# A nanobody against a Brevibacillus (2Fe-2S)-binding protein

The chemical problem at this site is one of mixed character. The target, a (2Fe-2S)-binding protein from Brevibacillus, sets lysines and glutamates beside proline-rich loops and a short stretch of helix. A binder has to cover nonpolar surface without leaving the neighbouring charges short of water or partners. The structures and binding effects described here are model predictions, and experiments might show something different.

Target sequence: MGAEQIPVKVKHAGTTEEILVRRGENLLMAMVDAGLPVAYHCTTGKCTTCRLRMEIPAGSAALPCDTERYRLGEQAIAQGIRLACRVFVEGPMQVDLELSY

Starting nanobody: QVQLQESGGGLVQPGGSLRLSCAASGRTISGISMSWFRQAPGKEREFVAVAFSSGDSAFYADSVQGRFTVSRDDAKNTVYLQMNSLKPEDTAVYYCAISIPSSTGVAINYWGQGTQVTVSA

A model of the two together, with the target as the first chain:
């Protein structure tokens, strides 16, 4: 399996874990497949349960889509909050699964 | 209106070092990731390194890991790429980039003009 793998750092409960994600793979599904405790109720962006603070550098994913803008709102997006089910990984990024901080 | 200006490129021998700078204007880079990319003639633009907003976190492409170091000076609104042990394969135009998410305006990736790095004997 020689597919290109992209590192994604995931912060959870004060520890940081790195997962390897295939280019173009859905971030939510990659985290679920890696056994991370990411919350979600849908996979289409109909709800905001998969909302997480993320740091996504230029080129590491598409800019927020219309669904994310409508569901999350201006303040959340400006703070780096995205819907994991709408993020497709193209480069390195950091994701915070913090449940209490 | 954000502008990014790269500098520090030049001609250097294999094994040499260069330090690139990317100065941002129009917006503070505090809280924003700053990325470096490069593009050699006839090739697609490729990721080099990213300095995450925390300053303690960075990622590097495998081809530069251990040779390049990204750092940032938020007070000067500037990001640096220290390039050591340069190889001919590092020859490219180097660009810096930021992504600015906003629900009130067009979310935009900003790219600099680029600075040429040439590594040859």
């Amino acid at each position: 399996m020689g597919a290109e793998q992209i590192p994604v750092k995931v912060k959870h409960a004060g520890t940081t874990e790195e997962i390897l994600v295939r280019r173009g793979e859905n971030l939510l599904m990659a985290m679920v497949d890696a056994g991370l405790p990411v919350a979600y109720h849908c996979t289409t962006g109909k709800c905001t349960t998969c909302r997480l603070r993320m740091e996504i550098p230029a080129g590491s994913a598409a800019l927020p889509c219309d669904t994310e803008r409508y569901r999350l709102g201006e303040q959340a997006i400006a703070q780096g909050i995205r819907l994991a089910c709408r993020v497709f990984v193209e480069g390195p990024m950091q994701v915070d699964l913090e449940l209490s901080y | 209106q954000v502008q990014l200006q790269e500098s520090g490129g030049g001609l250097v021998q294999p094994g040499g070092s260069l330090r690139l700078s990317c100065a941002a204007s129009g917006r503070t880079i505090s809280g924003i990731s700053m990325s470096w990319f490069r593009q050699a003639p006839g090739k697609e633009r490729e990721f080099v390194a990213v300095a995450f907003s925390s300053g303690d976190s960075a990622f590097y492409a495998d081809s530069v890991q251990g040779r390049f170091t990204v750092s940032r000076d938020d007070a000067k609104n500037t990001v640096y790429l220290q390039m050591n042990s340069l190889k001919p394969e590092d020859t490219a135009v180097y660009y810096c980039a930021i992504s600015i998410p906003s629900s009130t305006g067009v979310a935009i990736n900003y790219w600099g003009q680029g600075t040429q790095v040439t590594v040859s004997a």

Numbering runs sequentially along each chain, not by an antibody scheme. Target residues are called so; all others belong to the binder. At the start, Ser33 and Ser53 hydrogen-bond to target Glu55, while Val50 and Phe52 cover target Pro57. Phe47 and Phe59 lie against target Pro92, and CDR3 meets target Ala58 and Leu63.

1. Once Ser33 to Lys, Ser35 to Leu, Phe52 to Tyr and Asn109 to Ser are made, the binder is predicted to grip more loosely than the starting design. No reliable pose emerges. Ser33 and Phe52 both sat against target Glu55 and Pro57, where a long lysine may not fit despite its complementary charge.

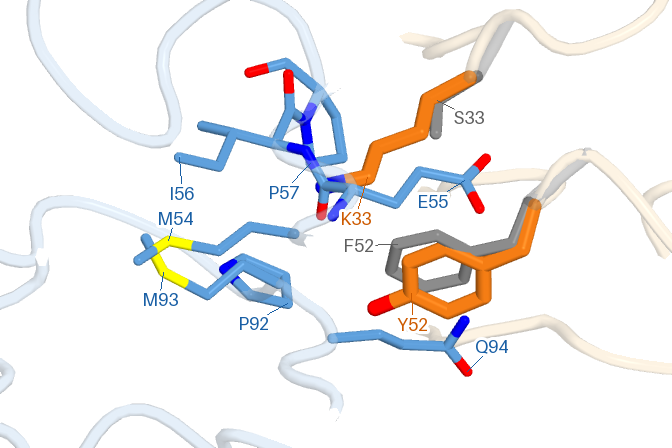
Phe52 to Tyr and Ser33 to Lys near target Glu55 and Pro57, with old side chains gray, new ones orange and target residues blue. These views use one predicted model apiece and draw its polar contacts as dashes; the text follows the consensus of the predictions, so the two can differ.

2. For Ile32 to Leu, Ser35 to Gln, Ile108 to His and Asn109 to Leu, the predicted outcome is a loss of affinity. Only Asn109 had made substantial contact, with target Ala58. The mutant cannot be placed with confidence, and the responsible substitution is unclear.

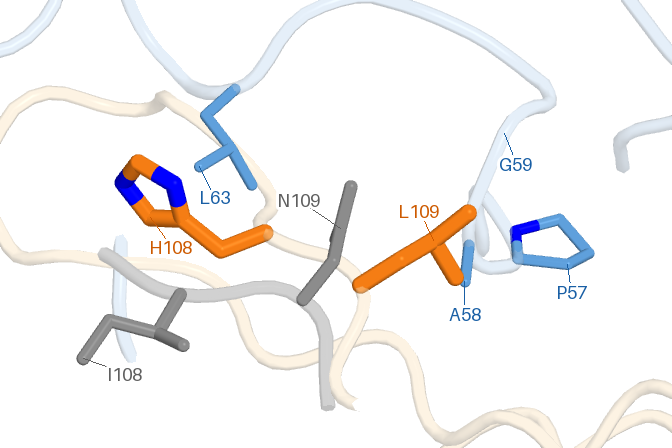
Asn109 to Leu and Ile108 to His near target Ala58 and Leu63.

3. In silico, Ala107 to Leu should raise affinity. In CDR3, alanine reached only target Leu63; leucine also reaches target Pro64 and Ile77, so it probably fills out a hydrophobic patch. Elsewhere Ser35 gains a hydrogen bond to the backbone of target Ala58, while Asn109 loses its packing on that residue. This becomes the best design so far.

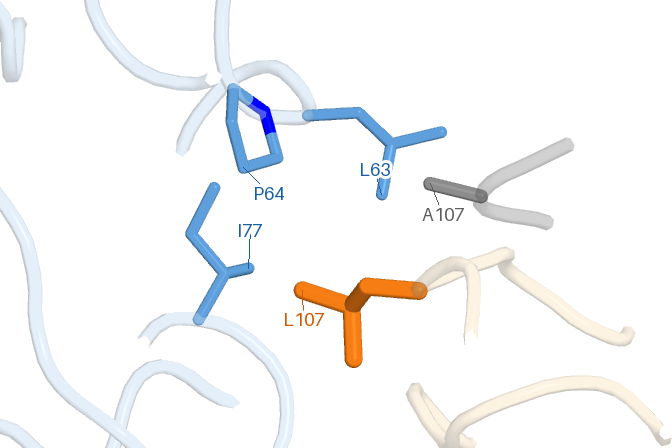
Ala107 to Leu with target Leu63, Pro64 and Ile77.

4. Phe52 to Met with Ser99 to Asn renders the binder a more potent one in the model. Methionine, in CDR2, keeps target Glu55 and Pro57 but gives up the ring's contacts with target Pro92, Met93 and Gln94. Asn99 rests on target Ala58, as serine did. The contacts do not explain the gain, and both substitutions are carried forward.

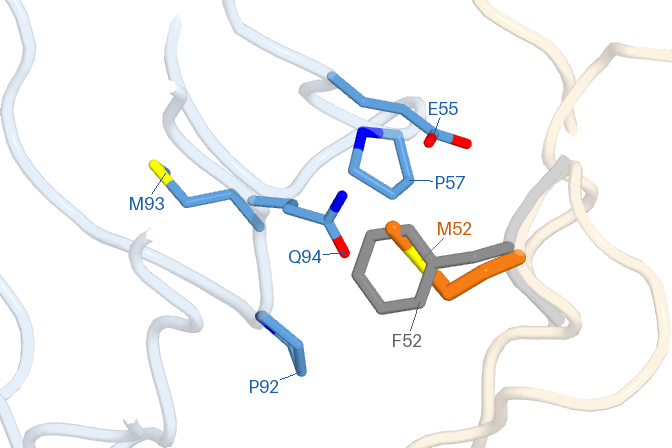
Phe52 to Met with target Glu55, Pro57, Pro92, Met93 and Gln94.

5. With Ser53 to Ala, Asn99 to Trp, Gly105 to Arg and Ile108 to Leu in place, the binder is predicted to underperform the best design so far by a wide margin. Its pose is uncertain. Alanine removes a hydroxyl that bonded to target Glu55, and tryptophan may be too bulky beside target Ala58.

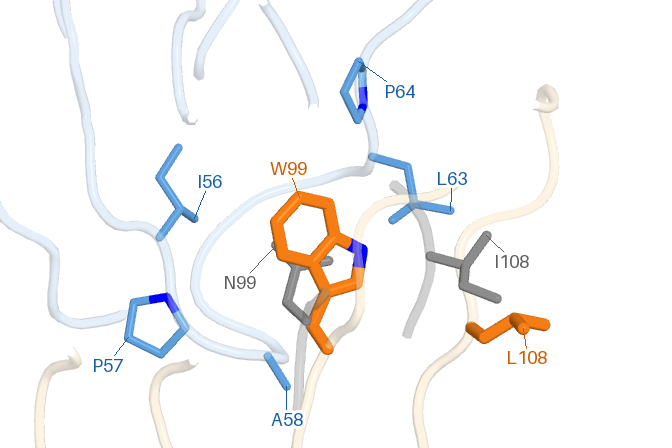
Asn99 to Trp and Ile108 to Leu near target Ala58 and Leu63.

6. Should Ser35 to Lys, Met52 to Asn, Phe59 to Asp and Leu107 to Pro be adopted, the target is expected to be held far more weakly. No dependable pose remains. The mutant replaces side chains that covered target Pro57, Pro92 and Ile77, so lost hydrophobic packing is a plausible cause.

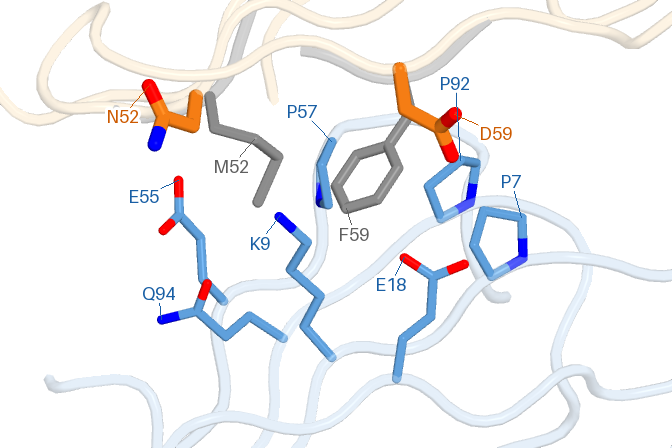
Phe59 to Asp and Met52 to Asn near target Pro7, Pro57 and Pro92.

7. Once Ser35 to Thr, Ser53 to Ala, Leu107 to Phe and Ile108 to Glu are made, the modelled grip is looser than that of the best design so far. Phe107 extends its packing to target Ala78, but Thr35 loses the bond to target Ala58, and Ala53 holds target Glu55 through its backbone alone. New bonds from Ser33 and Ser54 to that glutamate apparently do not compensate.

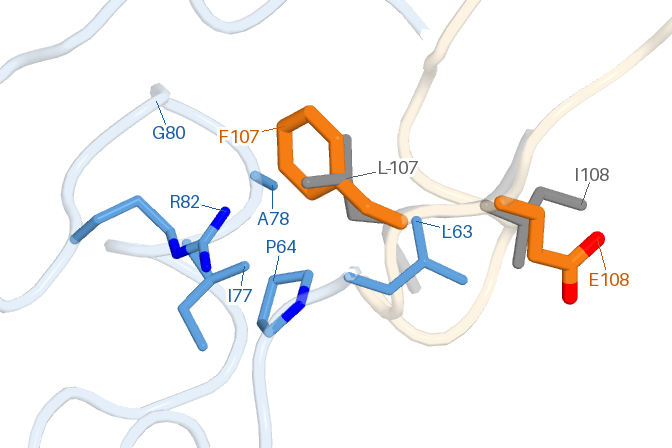
Leu107 to Phe and Ile108 to Glu near target Leu63, Pro64, Ile77 and Ala78.

8. For Ser33 to Lys, Ala97 to Leu, Gly105 to Ala and Ile108 to Leu, the prediction is a large loss of affinity. The model settles on no convincing pose. Ser33 lay against target Pro57 and Ala97 grazed target Ala58, so enlarging them may crowd this loop.

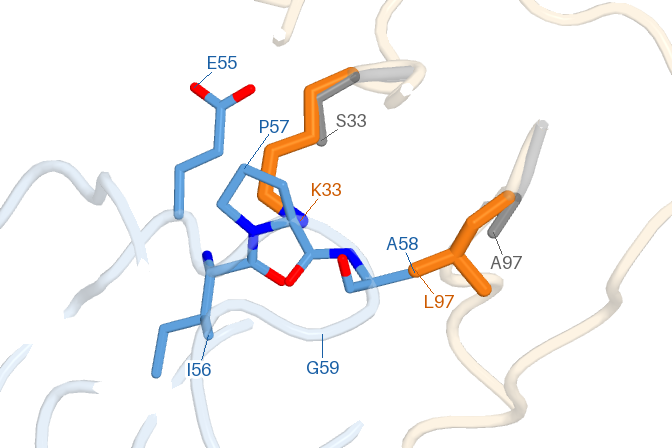
Ser33 to Lys and Ala97 to Leu near target Pro57 and Ala58.

9. In silico, Ser35 to Leu should lower affinity sharply. This CDR1 serine hydrogen-bonded to the backbone of target Ala58. Leucine cannot do so and needs more room, and this substitution alone is enough to leave the pose undetermined.

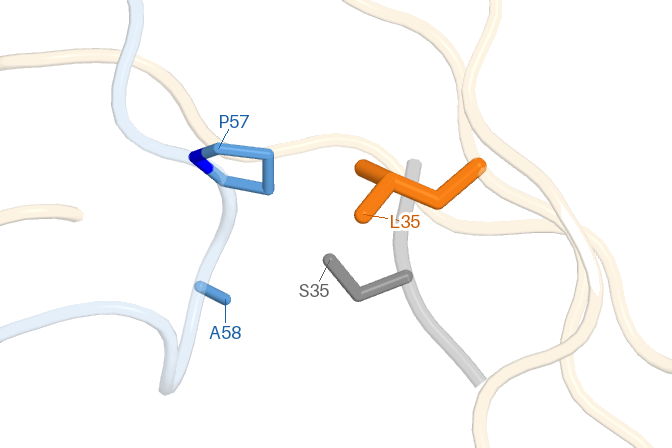
Ser35 to Leu beside target Pro57 and Ala58.

10. Ser35 to Ile, Ile98 to Trp and Gly105 to Ser render the binder much less potent in the prediction. Ile35 packs against target Pro57 instead of bonding to target Ala58, and Trp98 finds no lasting contact. The binder shifts, and framework residues Phe37 and Phe47 come off target Gly59 and Pro92, perhaps pushed away by the added bulk.

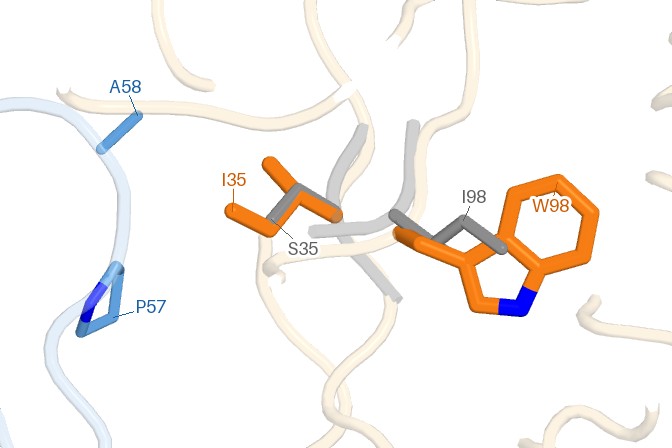
Ser35 to Ile and Ile98 to Trp near target Pro57 and Ala58.

11. With Met52 to Trp, Ser53 to Lys, Ala97 to Phe and Val106 to Asn in place, the binder is computed to fall far short of the best design so far. It has no trustworthy pose. Met52 and Ser53 fitted around target Glu55, and their larger replacements may overfill that space.

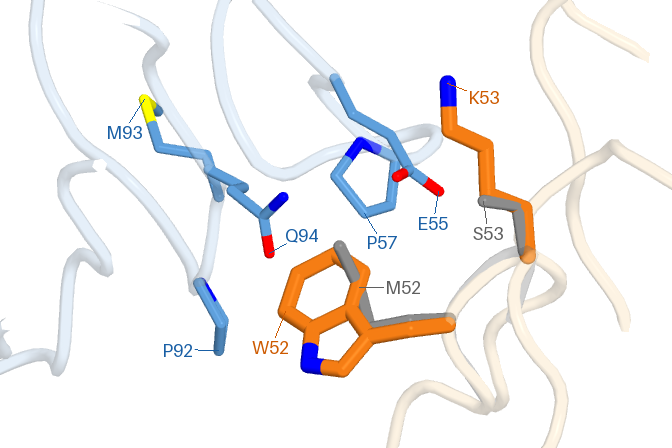
Met52 to Trp and Ser53 to Lys near target Glu55 and Pro57.

12. Should Ser33 to Ala, Ser54 to Glu and Val106 to Tyr be adopted, the target is predicted to be held more tightly. Ala33 keeps target Pro57 and adds packing and a backbone hydrogen bond to target Glu55. Tyr106 spans target Arg69 and Glu74, where valine met only the latter, and Glu54 has no stable partner. Ser35 loses its bond to target Ala58, so that bond seems dispensable. All three substitutions are kept, with no way to divide the credit.

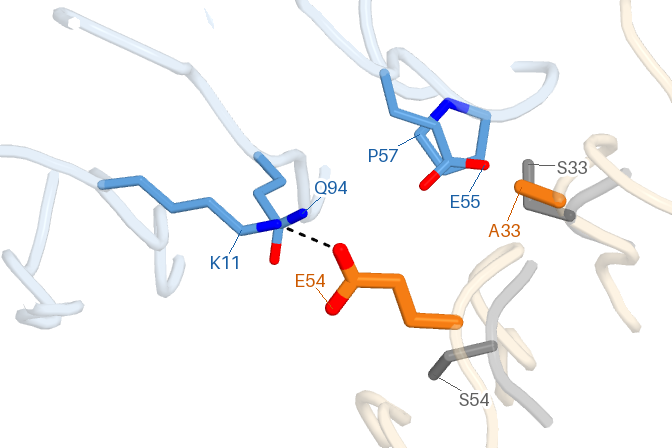
Ser33 to Ala and Ser54 to Glu near target Lys11, Glu55 and Pro57.

13. Once Ser53 to Asn, Ser57 to Thr, Ala97 to Gly and Gly105 to Thr are made, the predicted grip is much looser than that of the best design so far. Asn53 still hydrogen-bonds to target Glu55, but the backbone bonds from positions 33 and 53 both disappear. Since these depend on close main-chain approach, the loops may be seated less well.

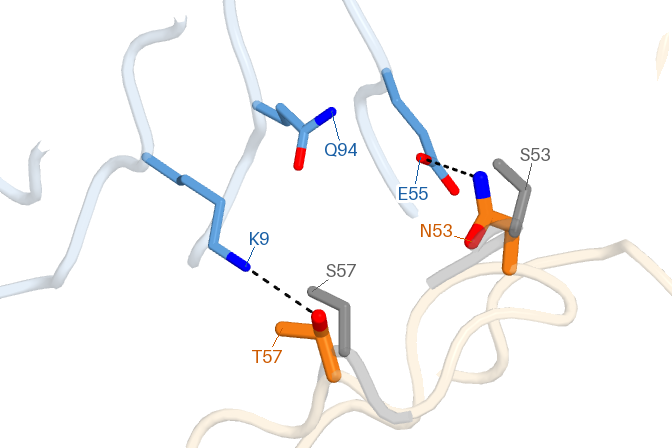
Ser53 to Asn and Ser57 to Thr with target Lys9, Glu55 and Gln94.

14. For Ser35 to Met, Met52 to Lys and Ser57 to Tyr, the computed outcome is a steep loss of affinity. No pose is well supported. Position 35 grows again, and lysine brings a charge to where methionine covered target Pro57 and Met93; either could be responsible.

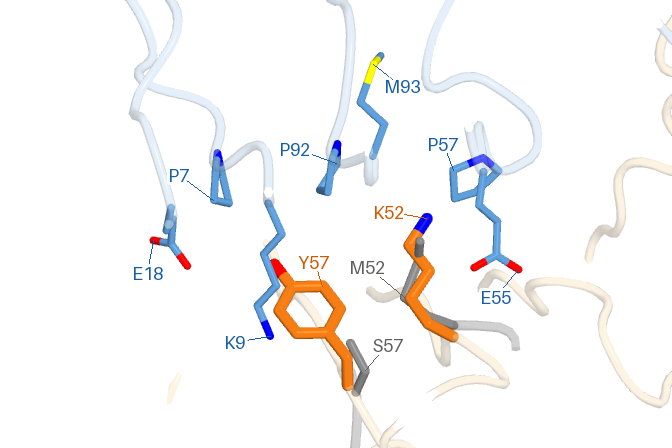
Met52 to Lys and Ser57 to Tyr near target Lys9, Glu55, Pro57 and Met93.

15. In silico, Ile32 to Tyr, Gly55 to Pro, Ala58 to Thr and Ile108 to Lys should raise affinity. Tyr32 and Lys108 only brush target Glu55 and Leu63, like their predecessors, and Pro55 and Thr58 make no steady contact. Proline might stiffen CDR2, but the contacts offer no explanation. This mutant is now the best design so far.

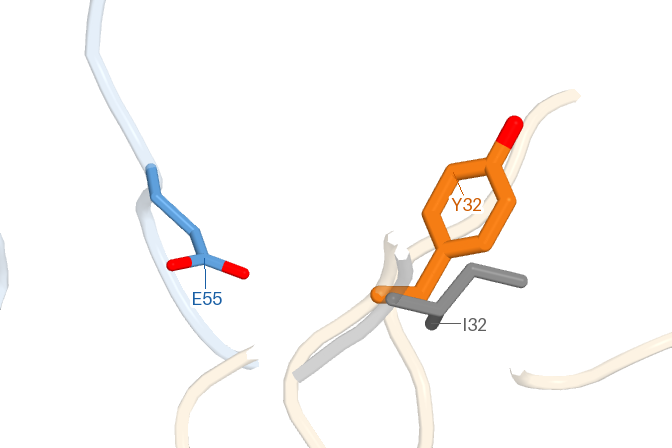
Ile32 to Tyr beside target Glu55.

16. Met52 to Asn, Glu54 to His, Ile98 to Phe and Pro101 to Tyr render the binder far less potent, by the model's estimate. The pose becomes unreliable. In the best design so far, Glu54 forms a salt bridge with target Lys11 and Pro101 rests on target Ala78. Both residues are replaced here, along with the nonpolar side chain over target Pro57.

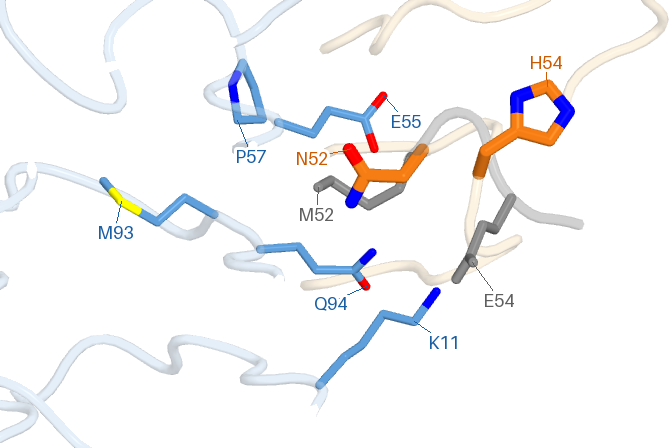
Met52 to Asn and Glu54 to His near target Lys11, Glu55 and Pro57.

17. With Ser35 to Ile in place, the binder is expected to underperform the best design so far severely. Serine here only skims target Pro57 and Ala58, yet isoleucine leaves no credible pose. With no hydrogen bond to the target at stake, lack of room is the likelier reason.

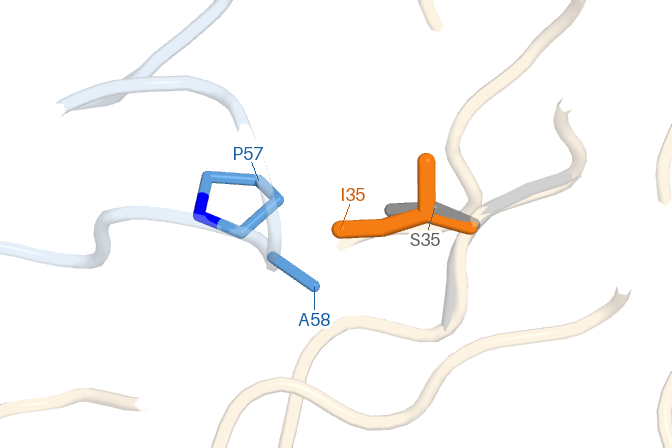
Ser35 to Ile beside target Pro57 and Ala58.

18. Should Tyr32 to Phe, Ser57 to Gly, Phe59 to Asp and Gly105 to Lys be adopted, the predicted hold on the target is much weaker. Asp59 still touches target Pro7 and Pro92, but loses the ring's packing on target Lys9 and sits near target Glu18. Repulsion between these carboxylates probably contributes.

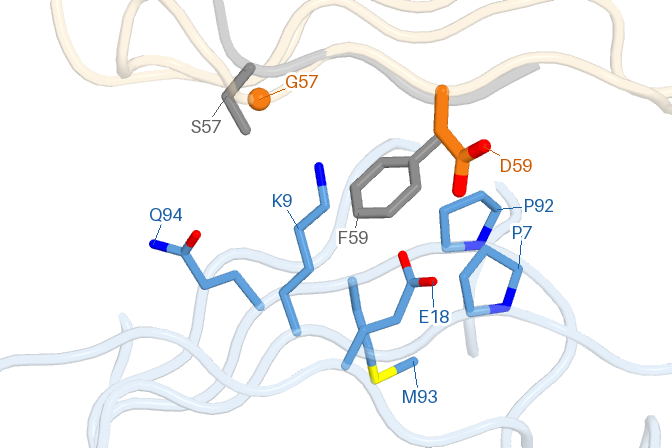
Phe59 to Asp and Ser57 to Gly with target Pro7, Lys9, Glu18 and Pro92.

The best design overall is mutant 15, which also carries the substitutions of mutants 3, 4 and 12. It has a confidently modelled interface and is predicted to bind far better than the start.

Final nanobody: QVQLQESGGGLVQPGGSLRLSCAASGRTISGYAMSWFRQAPGKEREFVAVAMSEPDSTFYADSVQGRFTVSRDDAKNTVYLQMNSLKPEDTAVYYCAINIPSSTGYLKNYWGQGTQVTVSA

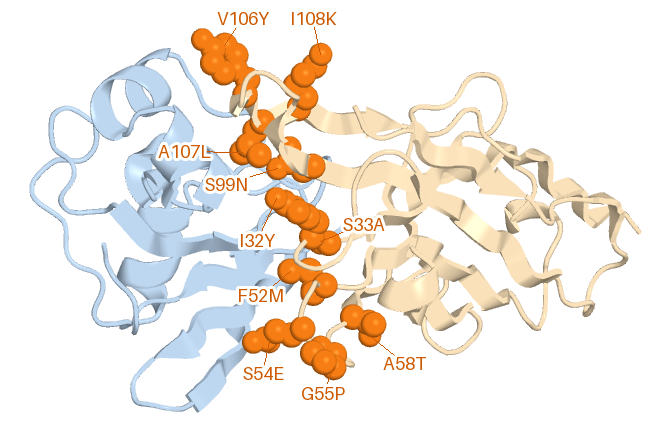
The final complex, with the target pale blue, the binder pale orange and side chains that differ from the start as orange spheres.

The predictions favor a close fit around target Glu55, Pro57 and Ala58. Small residues, Ala33 and Ser53, bring their backbones to the glutamate, while Val50 and Met52 cover the proline. Position 35 is best left as serine: every replacement appears in a mutant predicted to be weaker, and leucine or isoleucine does that damage alone.

Further out, the predictions favor hydrophobic cover, with Leu107 on target Pro64 and Ile77, the only gain traced to a single substitution, and the rings of Phe47 and Phe59 on target Pro92. Tyr106 against target Glu74 and Glu54 paired with target Lys11 also belong to the favored design, though neither is tested alone. The thing to avoid most clearly is bulk at position 35. On the weaker evidence of combined substitutions, so are lysine at 33, a polar or charged residue at 52, loss of the serine at 53, and an acid at 59 facing target Glu18.